Side-chain edits in a nanobody designed against SdpR

The target is SdpR, a bacterial transcriptional repressor. The site spans helices, strands and their connecting loops, and is rich in arginine.

Target sequence: MARSPTTADAFAAIAEPRRREILGILAGGIGEAAERDVTWIVEELGWPQPQVSKHLGVLRKVGLVSVVRKGRRRMYSLNGEELRPVYEWVKAYERYWDHQLKRIKDRAEQMERESSLKERSSHSGRT

Starting nanobody (VHH) sequence: QVQLQESGGGLVQAGGSLRLSCAASGTTISNNESGWYRQAPGKEREFVATIDWDGLIFYADSVKGRFTISRDNAKNTVYLQMNSLKPEDTAVYYCAVQVFKNGPPPSYIDYWGQGTQVTVSS

Predicted structure:
Amino acid sequence: MARSPTTADAFAAIAEPRRREILGILAGGIGEAAERDVTWIVEELGWPQPQVSKHLGVLRKVGLVSVVRKGRRRMYSLNGEELRPVYEWVKAYERYWDHQLKRIKDRAEQMERESSLKERSSHSGRT
Amino acid sequence: QVQLQESGGGLVQAGGSLRLSCAASGTTISNNESGWYRQAPGKEREFVATIDWDGLIFYADSVKGRFTISRDNAKNTVYLQMNSLKPEDTAVYYCAVQVFKNGPPPSYIDYWGQGTQVTVSS
Repeated sequence: MARSPTTADAFAAIAEPRRREILGILAGGIGEAAERDVTWIVEELGWPQPQVSKHLGVLRKVGLVSVVRKGRRRMYSLNGEELRPVYEWVKAYERYWDHQLKRIKDRAEQMERESSLKERSSHSGRT
Repeated sequence: QVQLQESGGGLVQAGGSLRLSCAASGTTISNNESGWYRQAPGKEREFVATIDWDGLIFYADSVKGRFTISRDNAKNTVYLQMNSLKPEDTAVYYCAVQVFKNGPPPSYIDYWGQGTQVTVSS
């Protein structure tokens, strides 16, 4: 049984775009239909089977996918919870986005207040 | 023209060991799933062990801990080391390879050996 991935393992695994595509099509399944064999994945992506198998192996070893034997087929599924380190890292950047929006808002409000005060001061005289 | 040749079967006393070999030609074992199945008289053929292209191994519950599957890619051969044999392990053992067939649609083709007899006496 594969270990849960560390943060480094999860990021290393998804750095490859093709592994992200595999995770994406596995995430599209609902309930029991979330399990897919290699032939389905090959047909869905249109990639050579050795390429699909190589990337599934990397994903399995880091724990982002599980595999079970059903009859004569190997069925792969996404371990979505094992992506939590990636989610948590990205979520911290959501904070930066909110912070930048606040700075823009505060600056715009400050400029409006300053313009209003200058208008009144200008009308009263110079200097 | 995939061909599979099993060897290493025979008669052994309970508690003994045997090592089965399956030499393949016409396909590359390391690119495919290969393994062992067995059929006792009057019973359905049953799964024993498989090893696939990325080295992932599955065992039937009945043999786990006693049997070990391995392969030698240079010899294009898959092995089954059978230890602590029991009379219940008596069967014809078949090598099988599941070869990927390019599409459309993509699929697998199953190839089987002729079988080798394993008899475990009590």

Residues are numbered sequentially along each chain, not by an antibody convention. All structures and binding changes are computational predictions, unconfirmed by measurement.

In the starting model, the binder's CDR2 lies against target Ser53, Arg60, Val67 to Arg69 and Arg74, while CDR3 reaches Thr39, Val42, Glu43, Gln49 and Arg72. Each variant is made from, and compared with, the best design so far, called the baseline.

(1) Phe58Ile in the binder's CDR2 is predicted to weaken binding. Phe58 rests against target Val67, Val68, Arg69 and Arg74, whereas the isoleucine variant cannot be placed reliably on the target. A smaller, branched side chain probably covers this surface less well than a flat ring. The edit is dropped.

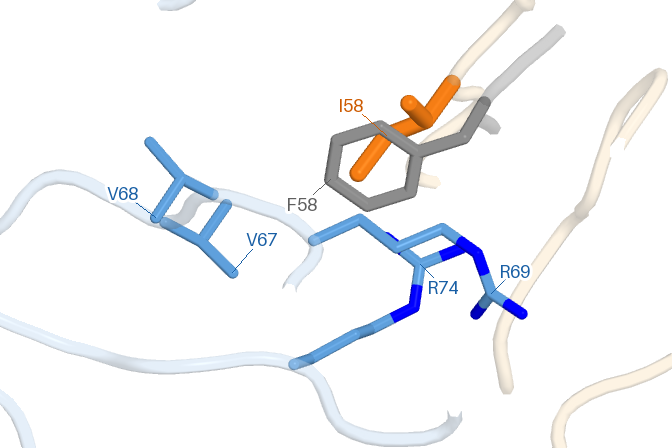
Phe58Ile beside target Val67, Val68, Arg69 and Arg74, with the old side chain gray, the new one orange and target residues blue. The close-ups each come from a single predicted structure, whose polar contacts are dashed; the description keeps to bonds found in a majority of the models.

(2) Per the model, Leu56Phe in CDR2 probably enhances recognition of the target. Phenylalanine keeps leucine's contacts with target Arg60 and Val67, and a backbone hydrogen bond to Arg74 appears. The broader ring may fit better between the valine and the arginine's long side chain. This variant becomes the baseline.

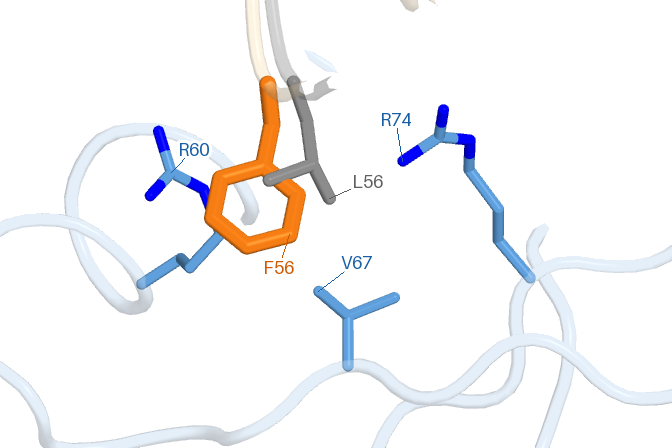
Leu56Phe with target Arg60, Val67 and Arg74.

(3) Predicted binding by the CDR3 variant Tyr108Asp falls far below that of the baseline. Tyr108 lies against target Thr39; with aspartate, no dependable binding geometry emerges. The edit removes a large ring and brings negative charge near target Asp37, and either could contribute. Tyr108 stays.

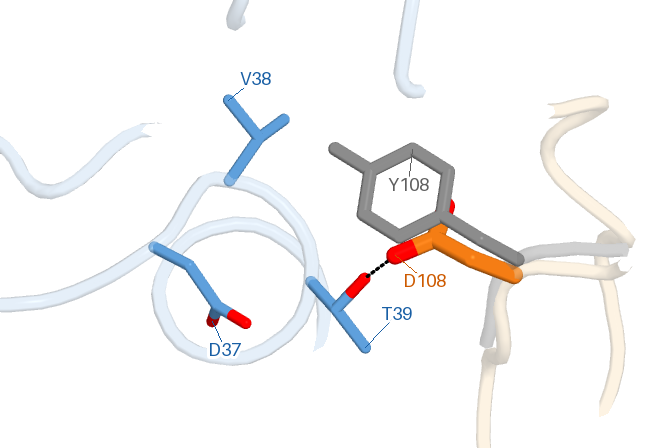
Tyr108Asp with target Asp37, Val38 and Thr39.

(4) Asp54Ile in CDR2 is expected to weaken binding greatly. Asp54 forms a salt bridge with target Arg60, and the isoleucine variant has no well-defined placement. A branched hydrocarbon can neither pair with a charge nor hydrogen-bond, which probably suits this polar spot poorly. The edit is discarded.

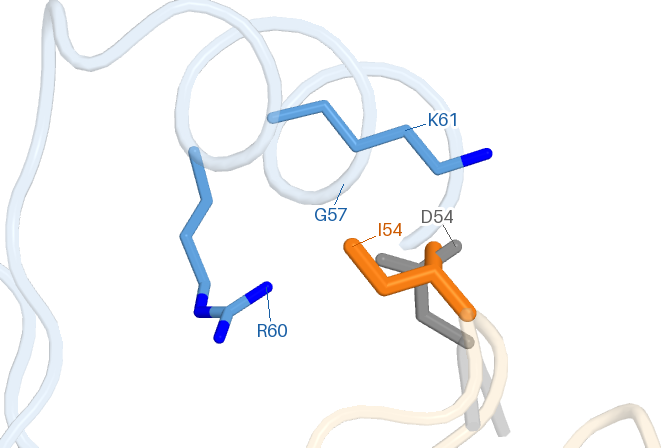
Asp54Ile with target Gly57, Arg60 and Lys61.

(5) In the model, Tyr108Gly severely impairs recognition. The side chain that meets target Thr39 is gone, and the complex is again uncertain. Since glycine adds no charge, the loss of the ring, for packing or for support of CDR3, is the likelier common cause here and in variant 3. The baseline stands.

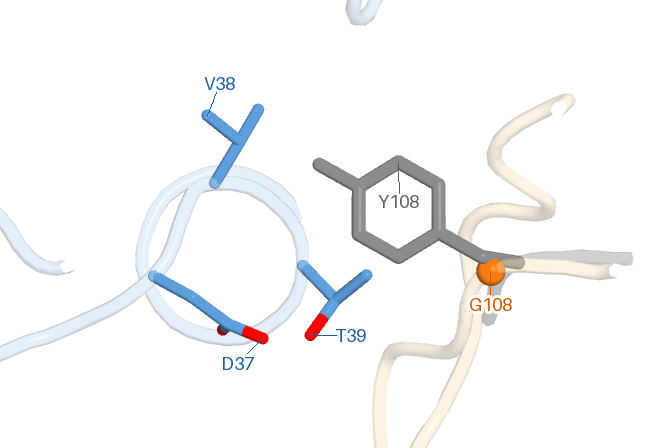
Tyr108Gly, laid onto the earlier design's pose, with target Asp37, Val38 and Thr39.

(6) Computed binding by the CDR3 variant Asn102Gln surpasses that of the baseline. Asn102 makes no lasting contact, but glutamine hydrogen-bonds to the target backbone at Trp47 and Gln49 and rests against Pro48. The extra methylene apparently brings the same amide group within reach of this loop. The edit is carried forward.

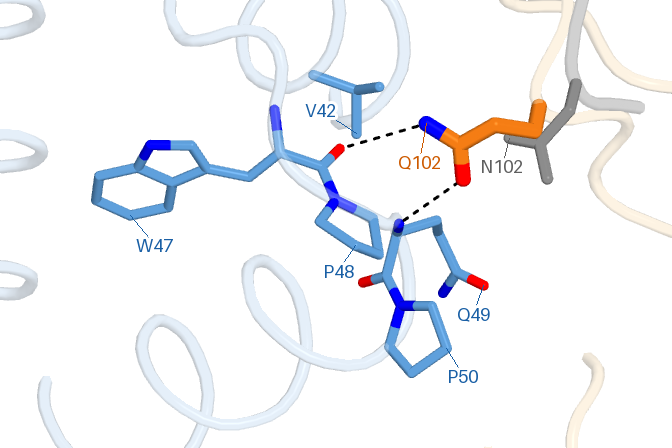
Asn102Gln with target Val42, Trp47, Pro48, Gln49 and Pro50.

(7) Ile51Ala and Phe56Gly, made together in CDR2, are predicted to weaken binding greatly. Position 51 gives up a marginal contact with target Arg74. Gly56 only grazes Arg60, losing Val67 and the hydrogen bond to Arg74. Binder Asp52 also stops packing against Arg74, and Phe58 against Val68 and Arg69. The loop seems to loosen broadly, though the edits' effects cannot be separated. Neither is kept.

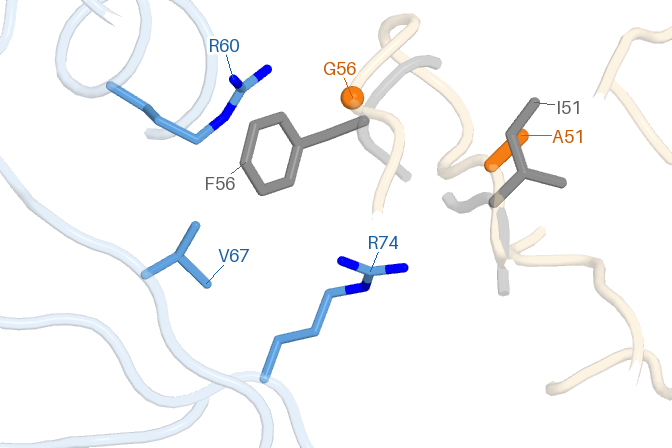
Phe56Gly and Ile51Ala with target Arg60, Val67 and Arg74.

(8) Per the model, Phe100Ile in CDR3 probably leaves recognition intact. Isoleucine retains target Val38, Thr39 and Gln49 but loses Val42. Meanwhile, binder Asp54 gains contact with Gly57, and Tyr108 touches and hydrogen-bonds to Asp37. Either hydrophobic side chain seems adequate here, and the baseline keeps Phe100.

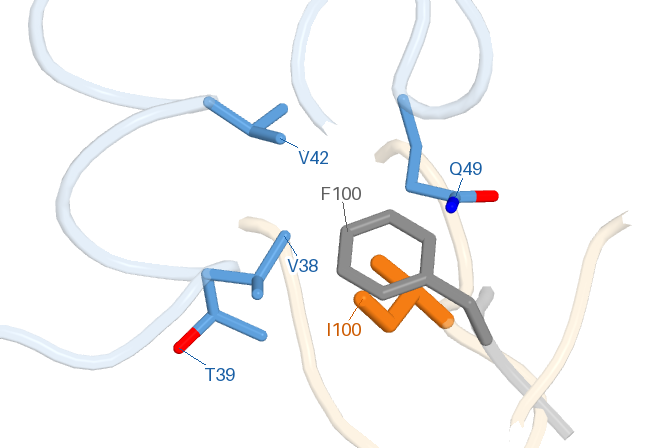
Phe100Ile with target Val38, Thr39, Val42 and Gln49.

(9) With Gln98Phe and Phe100Ile together in CDR3, predicted binding exceeds that of the baseline. Phe98 trades a hydrogen bond to the backbone of target Arg72 for packing against that residue, a favorable partner for aromatic rings. Ile100 behaves as before, the Asp54–Gly57 and Tyr108–Asp37 packing recurs, and binder Thr50 gains a backbone hydrogen bond to Arg74. Because Phe100Ile alone is neutral, the gain probably comes from Phe98, alone or in concert with Ile100. Both edits enter the baseline.

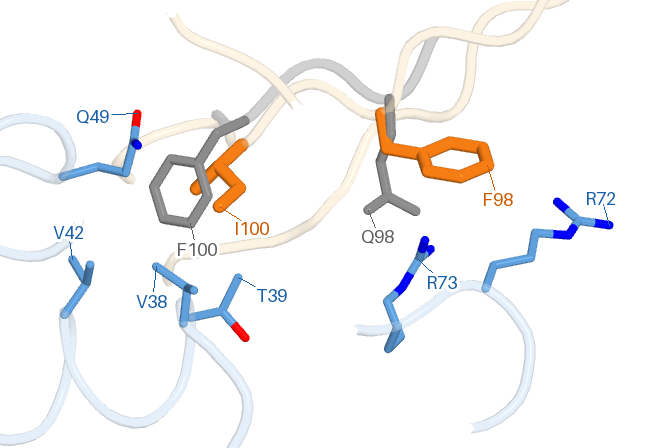
Phe100Ile and Gln98Phe with target Val38, Thr39, Val42, Gln49, Arg72 and Arg73.

(10) Asp54Phe in CDR2 with Pro105Leu in CDR3 is expected to weaken binding. Asp54 now forms salt bridges with target Arg60 and Lys61; phenylalanine merely lies against Gly57 and Lys61. Binder Trp53 loses Val38 and its hydrogen bond to the Ser53 backbone, and Gln102 its bond to Trp47. Position 105 only brushes Glu43 with either residue. A bulky, nonpolar residue 54 is a plausible cause, but Pro105Leu could alter the shape of CDR3. Both are dropped.

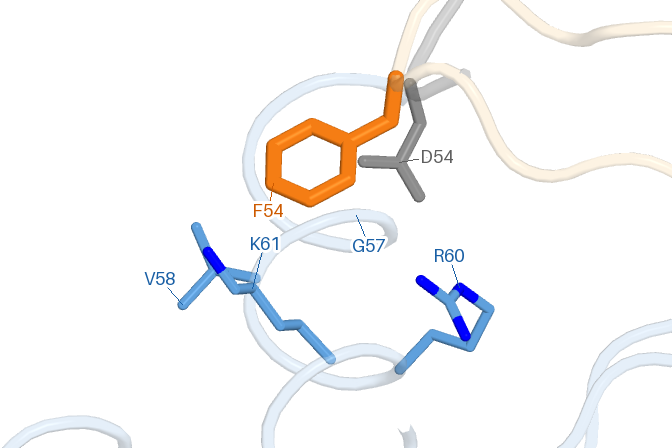
Asp54Phe with target Gly57, Val58, Arg60 and Lys61.

(11) According to the model, Phe56Tyr leaves recognition about the same. Tyrosine preserves the packing against target Arg60 and Val67 and the backbone hydrogen bond to Arg74. The ring appears to be what counts, with the hydroxyl tolerated but finding no partner. Phe56 stays.

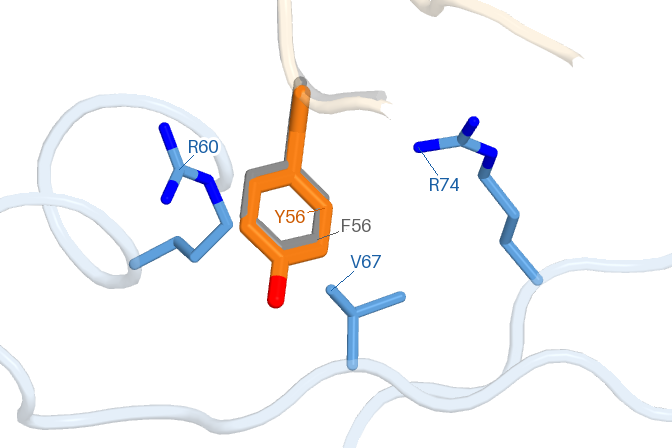
Phe56Tyr with target Arg60, Val67 and Arg74.

(12) Modelled binding by the Phe58Glu, Pro105Leu variant trails that of the baseline by a wide margin. Glu58 forms salt bridges with target Arg69 and Arg74 but gives up the ring's packing, including that with Val67 and Val68. Leu105 stays marginal at Glu43. Binder Glu33 and Thr50 gain polar contacts with Arg69, and Phe56 meets Arg74, while the gains of Thr50, Asp54 and Tyr108 in variant 9 disappear. Charge pairing seems a poor substitute for the ring, although Pro105Leu may contribute. Neither edit is kept.

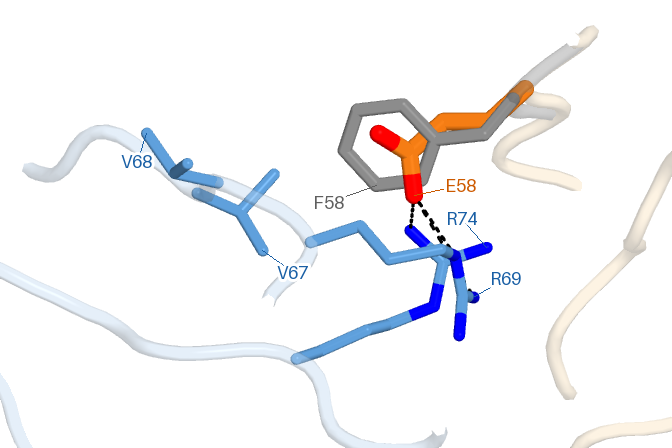
Phe58Glu with target Val67, Val68, Arg69 and Arg74.

(13) Asp54Arg is predicted to weaken binding sharply. Aspartate sits against target Gly57 and pairs with Arg60 and Lys61, whereas the arginine variant yields no trustworthy complex. A long, positive side chain probably meets both crowding and repulsion here. The edit is discarded.

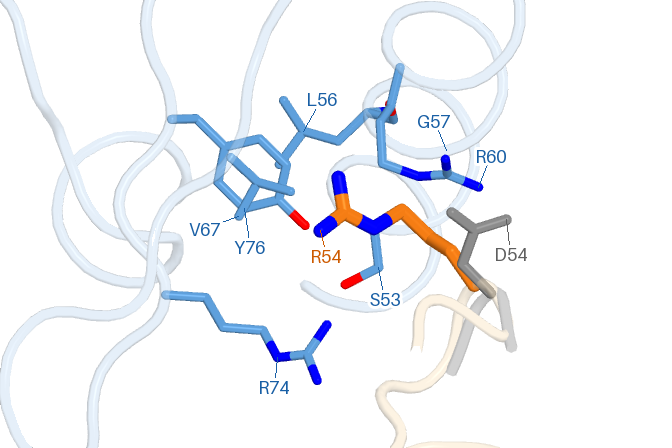
Asp54Arg, laid onto the earlier design's pose, with target residues including Ser53, Gly57, Arg60 and Arg74.

(14) Per the model, Asp54Asn probably leaves recognition much as it is. The salt bridges to target Arg60 and Lys61 and the contact with Gly57 are lost. Asn54 instead hydrogen-bonds to the backbone of target Ser53, while binder Trp53 loses its own bond there. Given the results with isoleucine, phenylalanine and arginine, small size and polarity seem to matter more than negative charge. Asp54 stays.

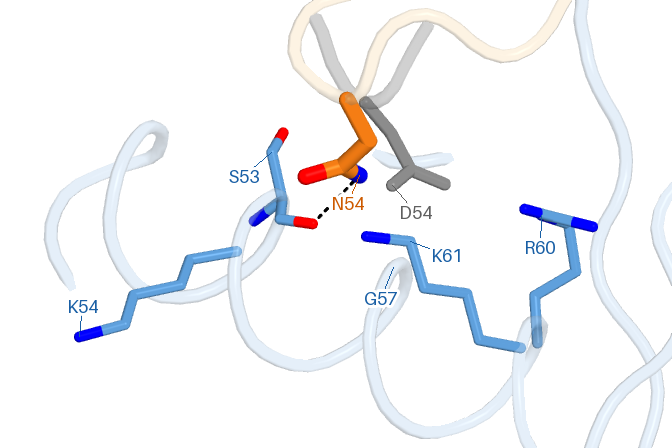
Asp54Asn with target Ser53, Lys54, Gly57, Arg60 and Lys61.

(15) Predicted binding by the Phe58Tyr variant falls far short of the baseline. Tyrosine hydrogen-bonds to the target backbone from Val67 to Arg69 and still lies against Val68, Arg69 and Arg74, and binder Tyr37 gains a bond to Arg69. However, packing with Val67 is lost, as are the Trp53 bond to Ser53 and the Asp54 salt bridge to Lys61. Accommodating the hydroxyl may shift CDR2, but the contacts do not fully explain so large a drop. Phe58 stays.

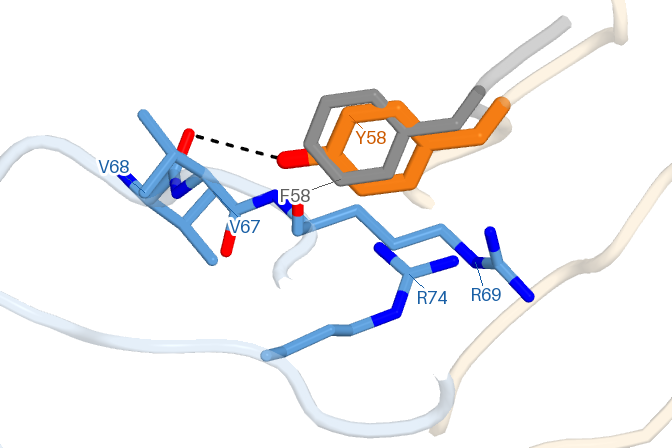
Phe58Tyr with target Val67, Val68, Arg69 and Arg74.

(16) Asp110Ser in CDR3 is expected to weaken binding. Aspartate forms salt bridges with target Arg72 and Arg73, while serine holds no stable contact. Binder Phe98 also loses Arg72 and Tyr108 loses Asp37, although Tyr37 gains a hydrogen bond to Arg69. The carboxylate probably helps hold these arginines against CDR3. The edit is dropped.

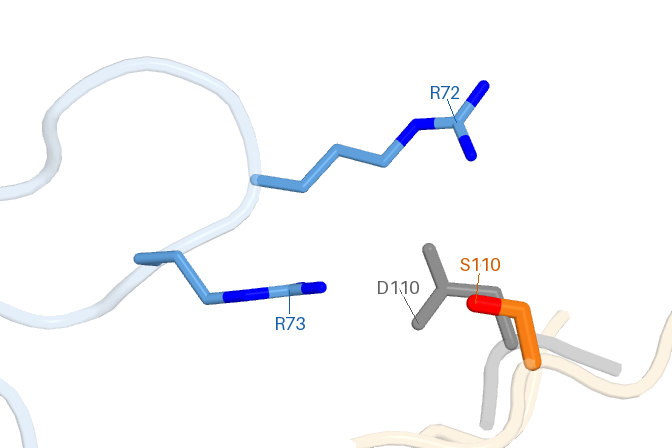
Asp110Ser with target Arg72 and Arg73.

The best design is variant 9, carrying Leu56Phe, Gln98Phe, Phe100Ile and Asn102Gln. It is predicted to bind far better than the starting nanobody, with a confidently modelled interface.

Final sequence: QVQLQESGGGLVQAGGSLRLSCAASGTTISNNESGWYRQAPGKEREFVATIDWDGFIFYADSVKGRFTISRDNAKNTVYLQMNSLKPEDTAVYYCAVFVIKQGPPPSYIDYWGQGTQVTVSS

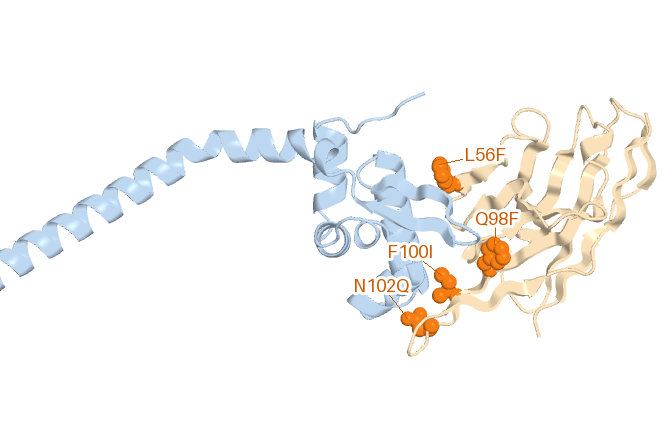
The whole final complex, with the target pale blue, the binder pale orange and side chains that differ from the start as orange spheres.

Against SdpR, the predictions favor aromatic rings laid along the target's arginines and valines. In CDR2, these are phenylalanine specifically at 58, over Val67 to Arg69 and Arg74, and phenylalanine or tyrosine at 56, against Arg60 and Val67. Position 54 is best kept small and polar, as aspartate or asparagine. In CDR3, the predictions favor Phe98 against Arg72, paired with Ile100 by Val38 and Thr39; Gln102 reaching the Trp47 to Gln49 backbone; Tyr108 against Thr39; and Asp110 pairing with Arg72 and Arg73. Binder Glu33, Thr50 and Asp52 at Arg74, and Trp53 at Val38, Ser53 and Tyr76, also contribute contacts but are not varied.

The predictions disfavor removing the rings at 56, 58 or 108, adding a hydroxyl at 58, placing hydrophobic or positive residues at 54, and replacing Asp110 with serine. Even on this basic surface, extra salt bridges or hydrogen bonds do not ensure better predicted binding when they displace existing packing.